Scientist: The target is a Secretin/TonB short N-terminal domain-containing protein from Gluconobacter.

Target sequence: MLLVGMVSPTSAHAPQGMLSCETEKQPVNIPSMPLARAIEILSRQTGCPVLIDPILMDGRTSAAVKGAYTPQVALLHLFGSVHIDVTATVSGLSVSPLDAAALTSGDTRSGLRSAP

Starting minibinder: SSRFRMLIAIFDGIKQIVVFDYKTGKVFVFRGKKGESLYDLKKRFLKYVKENPNEFSKEMIDYIEYVLNYLLQ

Here is the predicted structure of the unmutated complex.
């Protein structure tokens, strides 16, 4: 169901426990920047993989995050007021929109999936 | 679509595009290079799909192109 255990991966990642990604606070100081880059920085700093619906990445700028947070909570804060779910799974921190309302960007992206 | 799902996986400076086909249970993973931007990864994946049509069903190709050409710039 999750990304781990792919049909093609002979380049296997070791099985990873994700408990620290939802329980162990660490200092985070990530300024506002393009969201994809902010997530990459957080993932690299924390060692926590992030799995994200591509619709959430396009055209977004992260909120600044400074403080002591678990990786899961820090990731949530990067999205600011956007309504999303962050779920710890065996494969990483999974991010998805709660529903169409989670897409509150100022861009003209209302009417999601209006293309064929 | 309820048949296909795409996710971006980000870990250790590597991004991957993952496409699920829920009808067949198959999962396709296209691995980014260390430090590669999402934009460049998208472009490389679209090129790969075009050059290797035998690895994908027509329906999966249509889905991949829809998501990457319409929903992502």
């Amino acid at each position: 169901m999750l990304l781990v255990g792919m049909v093609s991966p002979t380049s296997a990642h070791a099985p990873q426990g994700m408990l620290s990604c939802e329980t162990e606070k660490q200092p985070v100081n990530i300024p506002s920047m393009p969201l994809a880059r902010a997530i990459e920085i957080l993932s690299r700093q924390t060692g926590c993989p992030v799995l994200i619906d591509p619709i959430l990445m396009d055209g977004r700028t992260s909120a600044a995050v400074k403080g002591a947070y678990t990786p899961q909570v820090a990731l949530l804060h990067l999205f600011g007021s956007v309504h999303i779910d962050v779920t710890a799974t065996v494969s990483g921190l999974s991010v998805s929109p709660l529903d169409a309302a989670a897409l509150t960007s100022g861009d003209t992206r209302s009417g999601l999936r209006s293309a064929p | 679509s309820s048949r296909f799902r795409m996710l971006i996986a980000i870990f250790d400076g590597i991004k991957q595009i993952v496409v699920f086909d829920y009808k067949t249970g198959k999962v396709f993973v296209f691995r980014g290079k260390k430090g590669e931007s999402l934009y460049d990864l998208k472009k490389r994946f679209l090129k790969y799909v075009k050059e290797n049509p035998n690895e994908f069903s027509k329906e999966m190709i249509d889905y991949i192109e829809y998501v990457l050409n319409y929903l992502l710039q």

Colleague: All structures and outcomes here are computed rather than measured, so real binding may differ.

Scientist: The first step is G13Q with L71Y. The binder's loop residue G13 grazes target E40 and R44, and L71, in its second helix, grazes target I55 and D58. What is the expected outcome relative to the start?

Colleague: Binding is likely much impaired. The variant cannot be placed on the target with confidence, so there are no new contacts to read, and neither mutation can be singled out. The start remains our template, the design we build on.

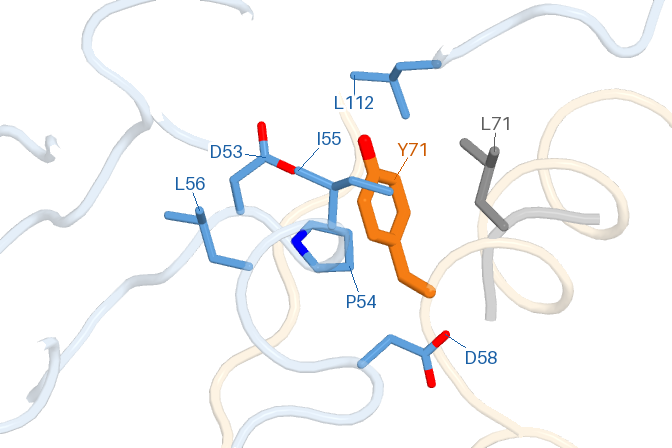
L71Y is overlaid on the earlier pose near target I55 and D58, with the old side chain gray, the new one orange and target residues blue. In every panel, a dashed line is a polar contact in that particular model; the description keeps to bonds found in a majority of the models.

Scientist: What are G13K and L71A, at those same lightly touching positions, likely to do to binding?

Colleague: Likely diminish it greatly, again with no reliable pose. Both pairs remove a glycine, which can adopt backbone angles other residues resist. That may be the shared problem, though position 71 changes too. The template stays.

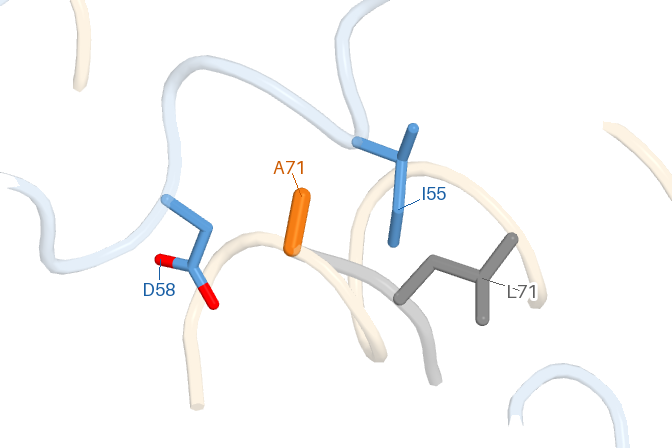
L71A is overlaid on the earlier pose beside target I55 and D58.

Scientist: Next are I8F and A9W, in the binder's first strand. I8 makes a backbone hydrogen bond with target I52 and rests against P54, while A9 brushes target V50 and L51. Would you estimate that binding is strengthened, weakened or preserved?

Colleague: Roughly preserved, by this estimate. The pose shifts, F8 keeps the old contacts and adds target M57, and W9 lies against target P49 and L51 and hydrogen-bonds to the S91 backbone. The extra contact brings no clear benefit, so neither mutation is kept.

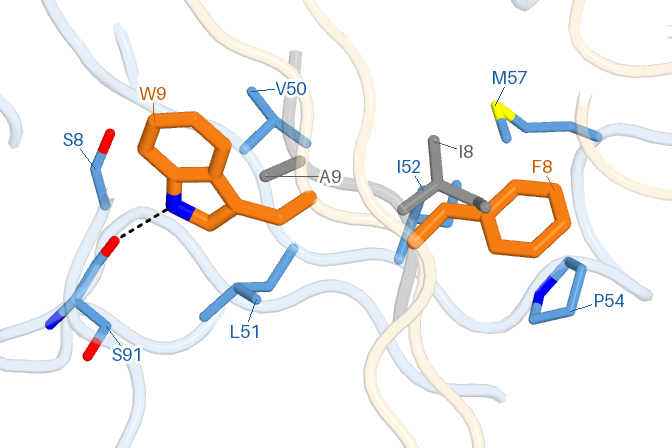
I8F and A9W are shown with target L51, I52, P54, M57 and S91.

Scientist: Now M6K, F11L and G13N. In the binder's first strand, M6 leans on target P54 and F11 covers target G47, C48 and P49; G13 is the loop glycine. True or false: this variant binds less well than the template.

Colleague: True, far less well in the prediction, and no dependable pose emerges. Lost hydrophobic packing or the missing glycine could be responsible, but the effects cannot be separated. All three are dropped.

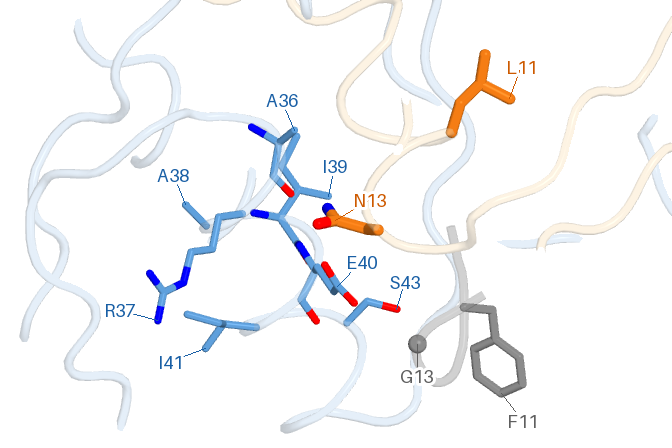
F11L and G13N are overlaid on the earlier pose near target I39, E40 and S43.

Scientist: Would you expect F11I alone, over that G47 to P49 stretch of the target, to destabilise the complex?

Colleague: Yes, it is likely destabilised. The binder shifts, and although its D12 gains a backbone hydrogen bond to target S43, I11 reaches only target P49. A flat ring probably covers this loop better than a short, branched side chain. F11 stays.

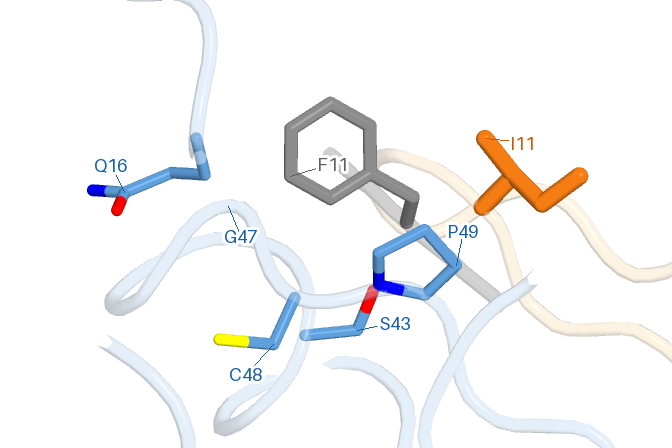
F11I is shown with target S43, G47, C48 and P49.

Scientist: The next step combines D12G, Y39K and L71I. Binder loop residue D12 skims target S43 and R44, Y39 in the binder's first helix has no steady contact, and L71 grazes target I55 and D58. Is the binder improved?

Colleague: It appears so in the prediction. The G12 backbone hydrogen-bonds to target S43, I71 settles against target P54 and I55, and K39 still has no lasting contact. A more flexible loop and a snugger hydrophobic fit may both help, though no mutation is isolated. All three enter the template.

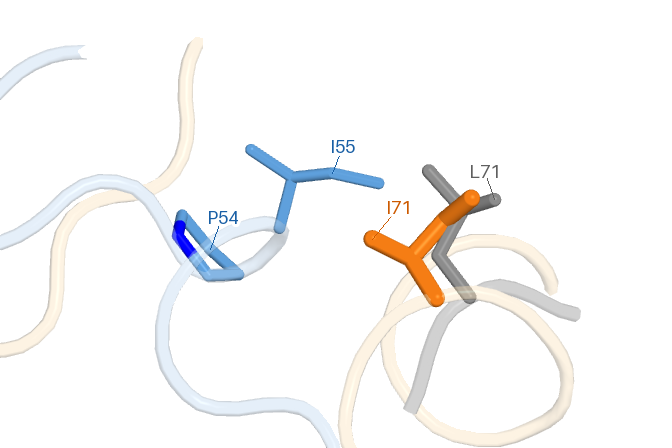
L71I is shown with target P54 and I55.

Scientist: Give me the expected outcome of L7A with F11Y. In the first strand, binder L7 lightly touches target I52, D53 and P54, and F11 now rests on target G47 and P49.

Colleague: Binding is likely much impaired. A7 makes only glancing contacts, and Y11 keeps target P49 but loses G47. The added hydroxyl may suit that loop poorly, or alanine may support the strand less well than leucine. Neither is kept.

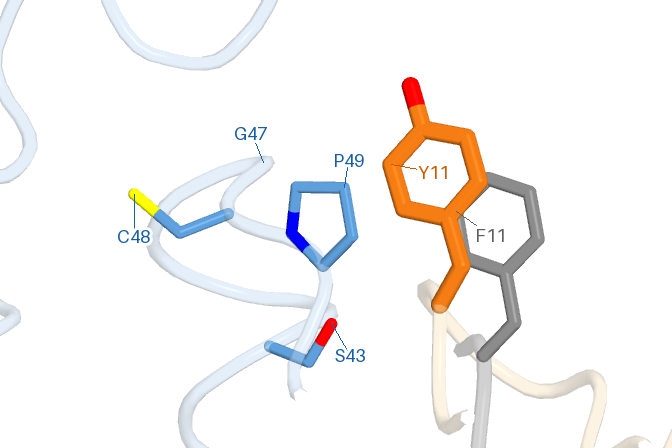
F11Y is shown with target S43, G47, C48 and P49.

Scientist: Binder V49, in the first helix, has no steady contact with the target. What's V49L likely to do to binding?

Colleague: Likely enhance it. L49 has no steady contact either, so the interface doesn't explain the gain. Leucine generally favors helices more than valine does and might steady the binder's fold. It joins the template.

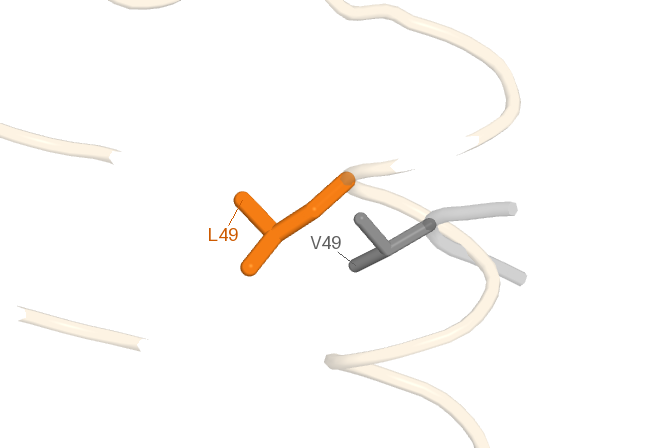
V49L is shown with no target residue close enough to draw.

Scientist: Binder G13 still just brushes target E40 and R44. What is your best estimate for G13K alone: stronger, weaker or unchanged binding?

Colleague: Weaker, by this estimate. K13 lies against target R44, bringing two positive charges together, while binder I10 loses target I52 and binder F11 loses target G47. Repulsion plausibly adds to the cost of losing glycine's flexibility. G13 stays.

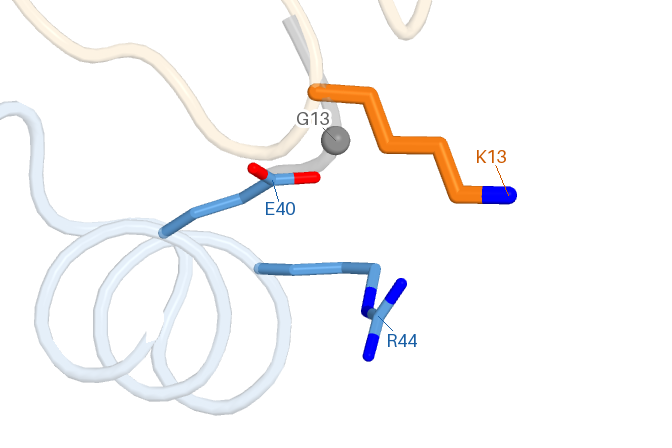
G13K is shown with target E40 and R44.

Scientist: Binder I71 sits against target P54 and I55. True or false: with I71Y, the binder no longer binds as well as the template.

Colleague: True, it is predicted to bind far less well. Y71 keeps only target I55, and neighboring binder L72 trades target M57 for P54. The ring is probably too bulky to fit as isoleucine does, so we keep I71.

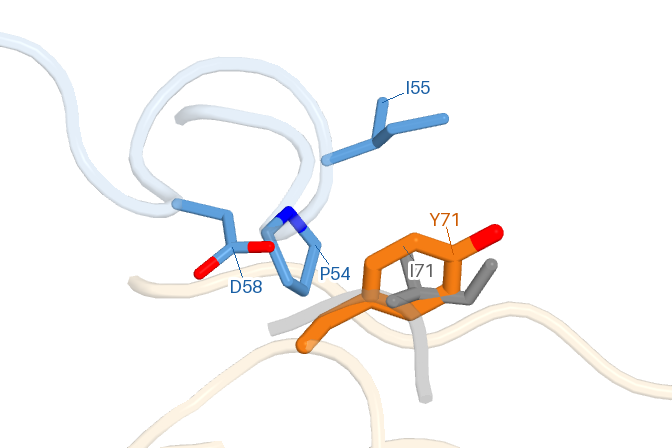
I71Y is shown with target P54, I55 and D58.

Scientist: Now I8Y and K15I. Binder I8 pairs with the backbone of target I52 and touches P54; K15, in the binder's second strand, forms a salt bridge with target E40. Would you expect these to destabilise the complex?

Colleague: No, it is likely stabilised. Y8 keeps the backbone bond, lies against target I52, P54, M57 and D58, and hydrogen-bonds to D58, while I15 rests against target E40. The pose shifts, giving binder K42 a salt bridge with target D58 and binder G13 a backbone hydrogen bond to target S43, though a few packing contacts are lost. Tyrosine's hydroxyl may supply what the earlier phenylalanine lacked, but the credit belongs to the pair. Both are carried forward.

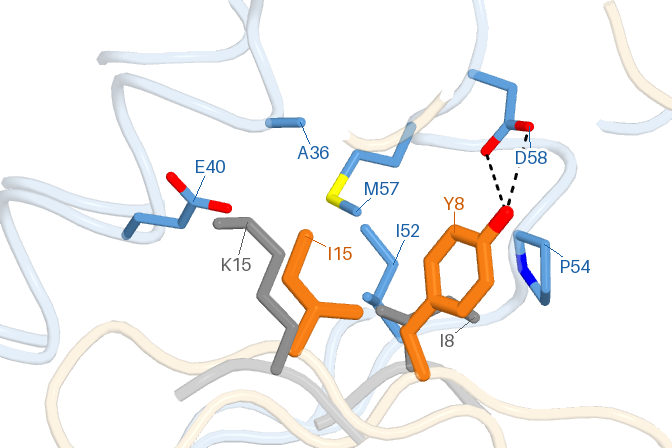
I8Y and K15I are shown with target E40, I52, P54, M57 and D58.

Scientist: Binder F11 now rests on target P49 alone, and L72, in the binder's tail, on target P54, I55 and D58. Is the binder improved by F11W with L72K?

Colleague: It appears not; predicted binding worsens. The larger W11 still covers only target P49, and K72 merely skims target D58 and G59. Losing leucine's packing is a plausible cause, though tryptophan may contribute. The template is unchanged.

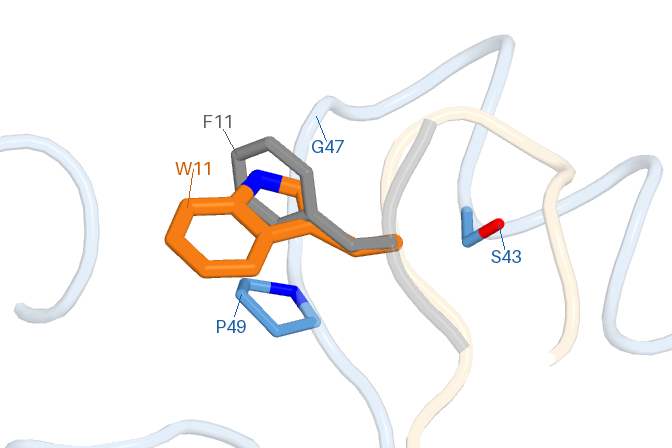
F11W is shown with target S43, G47 and P49.

Scientist: And what outcome is expected for L72H alone, replacing that leucine on target P54, I55 and D58?

Colleague: Likely impaired binding. H72 leaves the patch and only grazes target D107, although binder I71 picks up target P54 and D58. As with lysine, a more polar side chain seems a poor substitute on this partly hydrophobic surface. L72 stays.

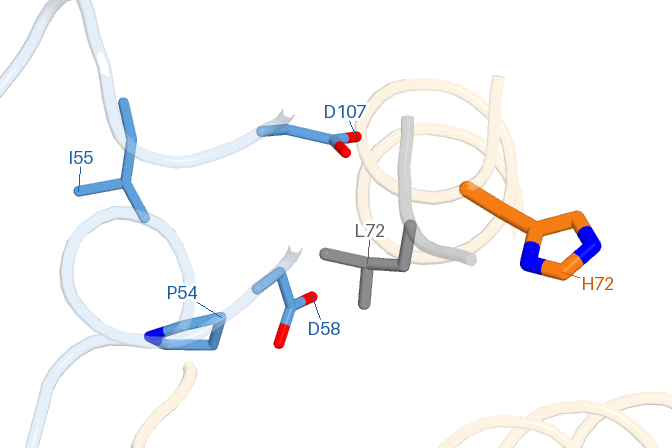
L72H is shown with target P54, I55, D58 and D107.

Scientist: The next step pairs K42D with L72F. K42, in the binder's first helix, has the salt bridge to target D58, and L72 covers the same patch as before. Would you estimate stronger, weaker or preserved binding?

Colleague: Much weaker, by this estimate. The pose shifts, neither new residue holds a steady contact, and binder Y8 loses both its hydrogen bond and its packing with target D58. Reversing the charge probably disfavors that acidic site, and phenylalanine may fit poorly despite being hydrophobic. Both are dropped.

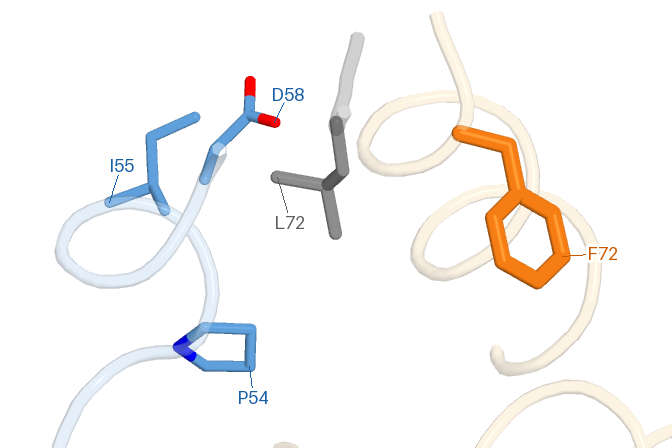
L72F is shown with target P54, I55 and D58.

Scientist: Binder L7 brushes target I52, D53 and P54, and the G13 backbone bonds to target S43. True or false: L7Y with G13Y binds less well than the template.

Colleague: True, and the predicted loss is large. Y7 meets target L51 and Y13 meets target R44, but the bond from position 13 to target S43 is gone. That fits a loop that needs glycine, although L7Y may share the blame. Neither is kept.

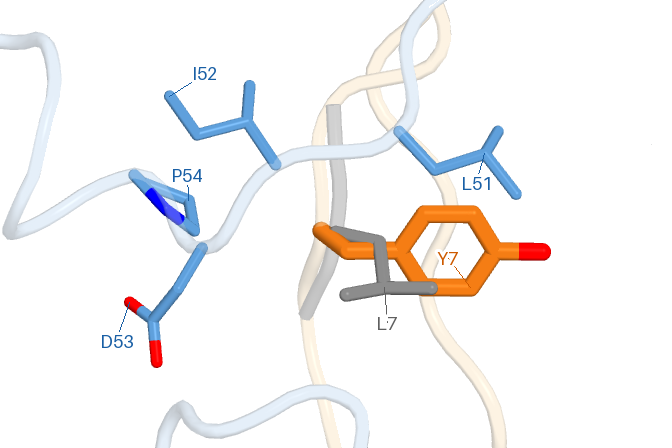
L7Y is shown with target L51, I52, D53 and P54.

Scientist: Binder A9 only lightly touches V50 and L51 on the target's strand. Would you expect A9M to destabilise the complex?

Colleague: Yes, it is likely destabilised. M9 grazes target P49, V50, L51 and S91 without settling on any, and binder I10 gains target M57. These contacts don't clearly explain the loss. A9 stays.

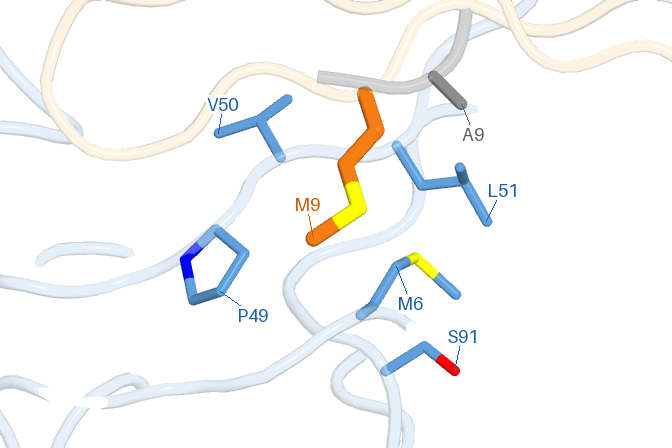
A9M is shown with target P49, V50, L51 and S91.

Scientist: K42R replaces the binder lysine that pairs with target D58. Is the binder improved?

Colleague: It appears not; predicted binding worsens sharply. R42 still forms the salt bridge, so the contacts leave the drop unexplained, and positive charge alone seems insufficient. We keep K42.

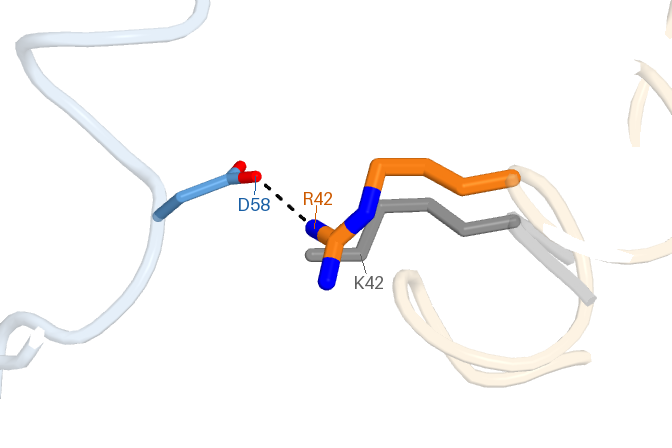
K42R is shown with target D58.

Scientist: Which design is best overall?

Colleague: The one carrying I8Y, D12G, K15I, Y39K, V49L and L71I. It is predicted to bind far better than the start, with a confidently modelled interface.

Final sequence: SSRFRMLYAIFGGIIQIVVFDYKTGKVFVFRGKKGESLKDLKKRFLKYLKENPNEFSKEMIDYIEYVLNYILQ

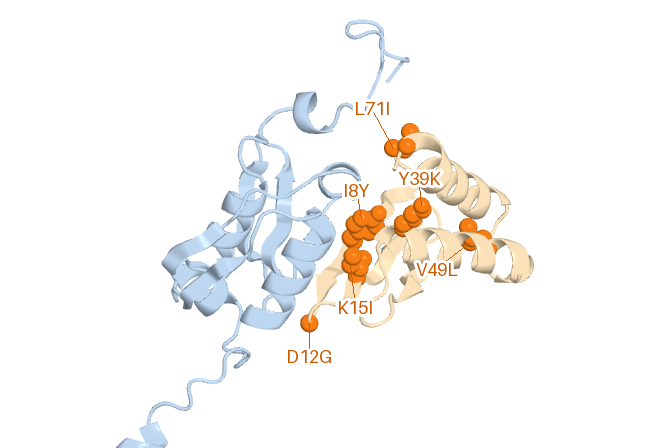
The final complex is shown with the target pale blue, the binder pale orange and the side chains that differ from the start as orange spheres.

Scientist: So what does this target want from a binder?

Colleague: The predictions favor a strand whose positions 8 and 10 pair with the backbone of target I52 and V50. Hydrophobic side chains line it: binder M6 on target P54, I10 on target I39 and V50, and F11 on target P49. Target D58 takes a hydrogen bond from tyrosine at 8 and a salt bridge from lysine at 42, while leucine at 72 covers target P54, I55 and D58.

Beside the target's helix, they favor a loop with glycines at 12 and 13 approaching target S43, with binder I15 on target E40 and binder L38 on target A36, although the gains at 8, 12 and 15 come only in combinations. Away from the interface, leucine at 49 is preferred to valine.

They disfavor isoleucine at 11, lysine at 13, methionine at 9, arginine at 42, tyrosine at 71 and histidine at 72. Every variant replacing binder F11, G13, K42 or L72, alone or with other mutations, is predicted to bind less well, so those are the residues to preserve.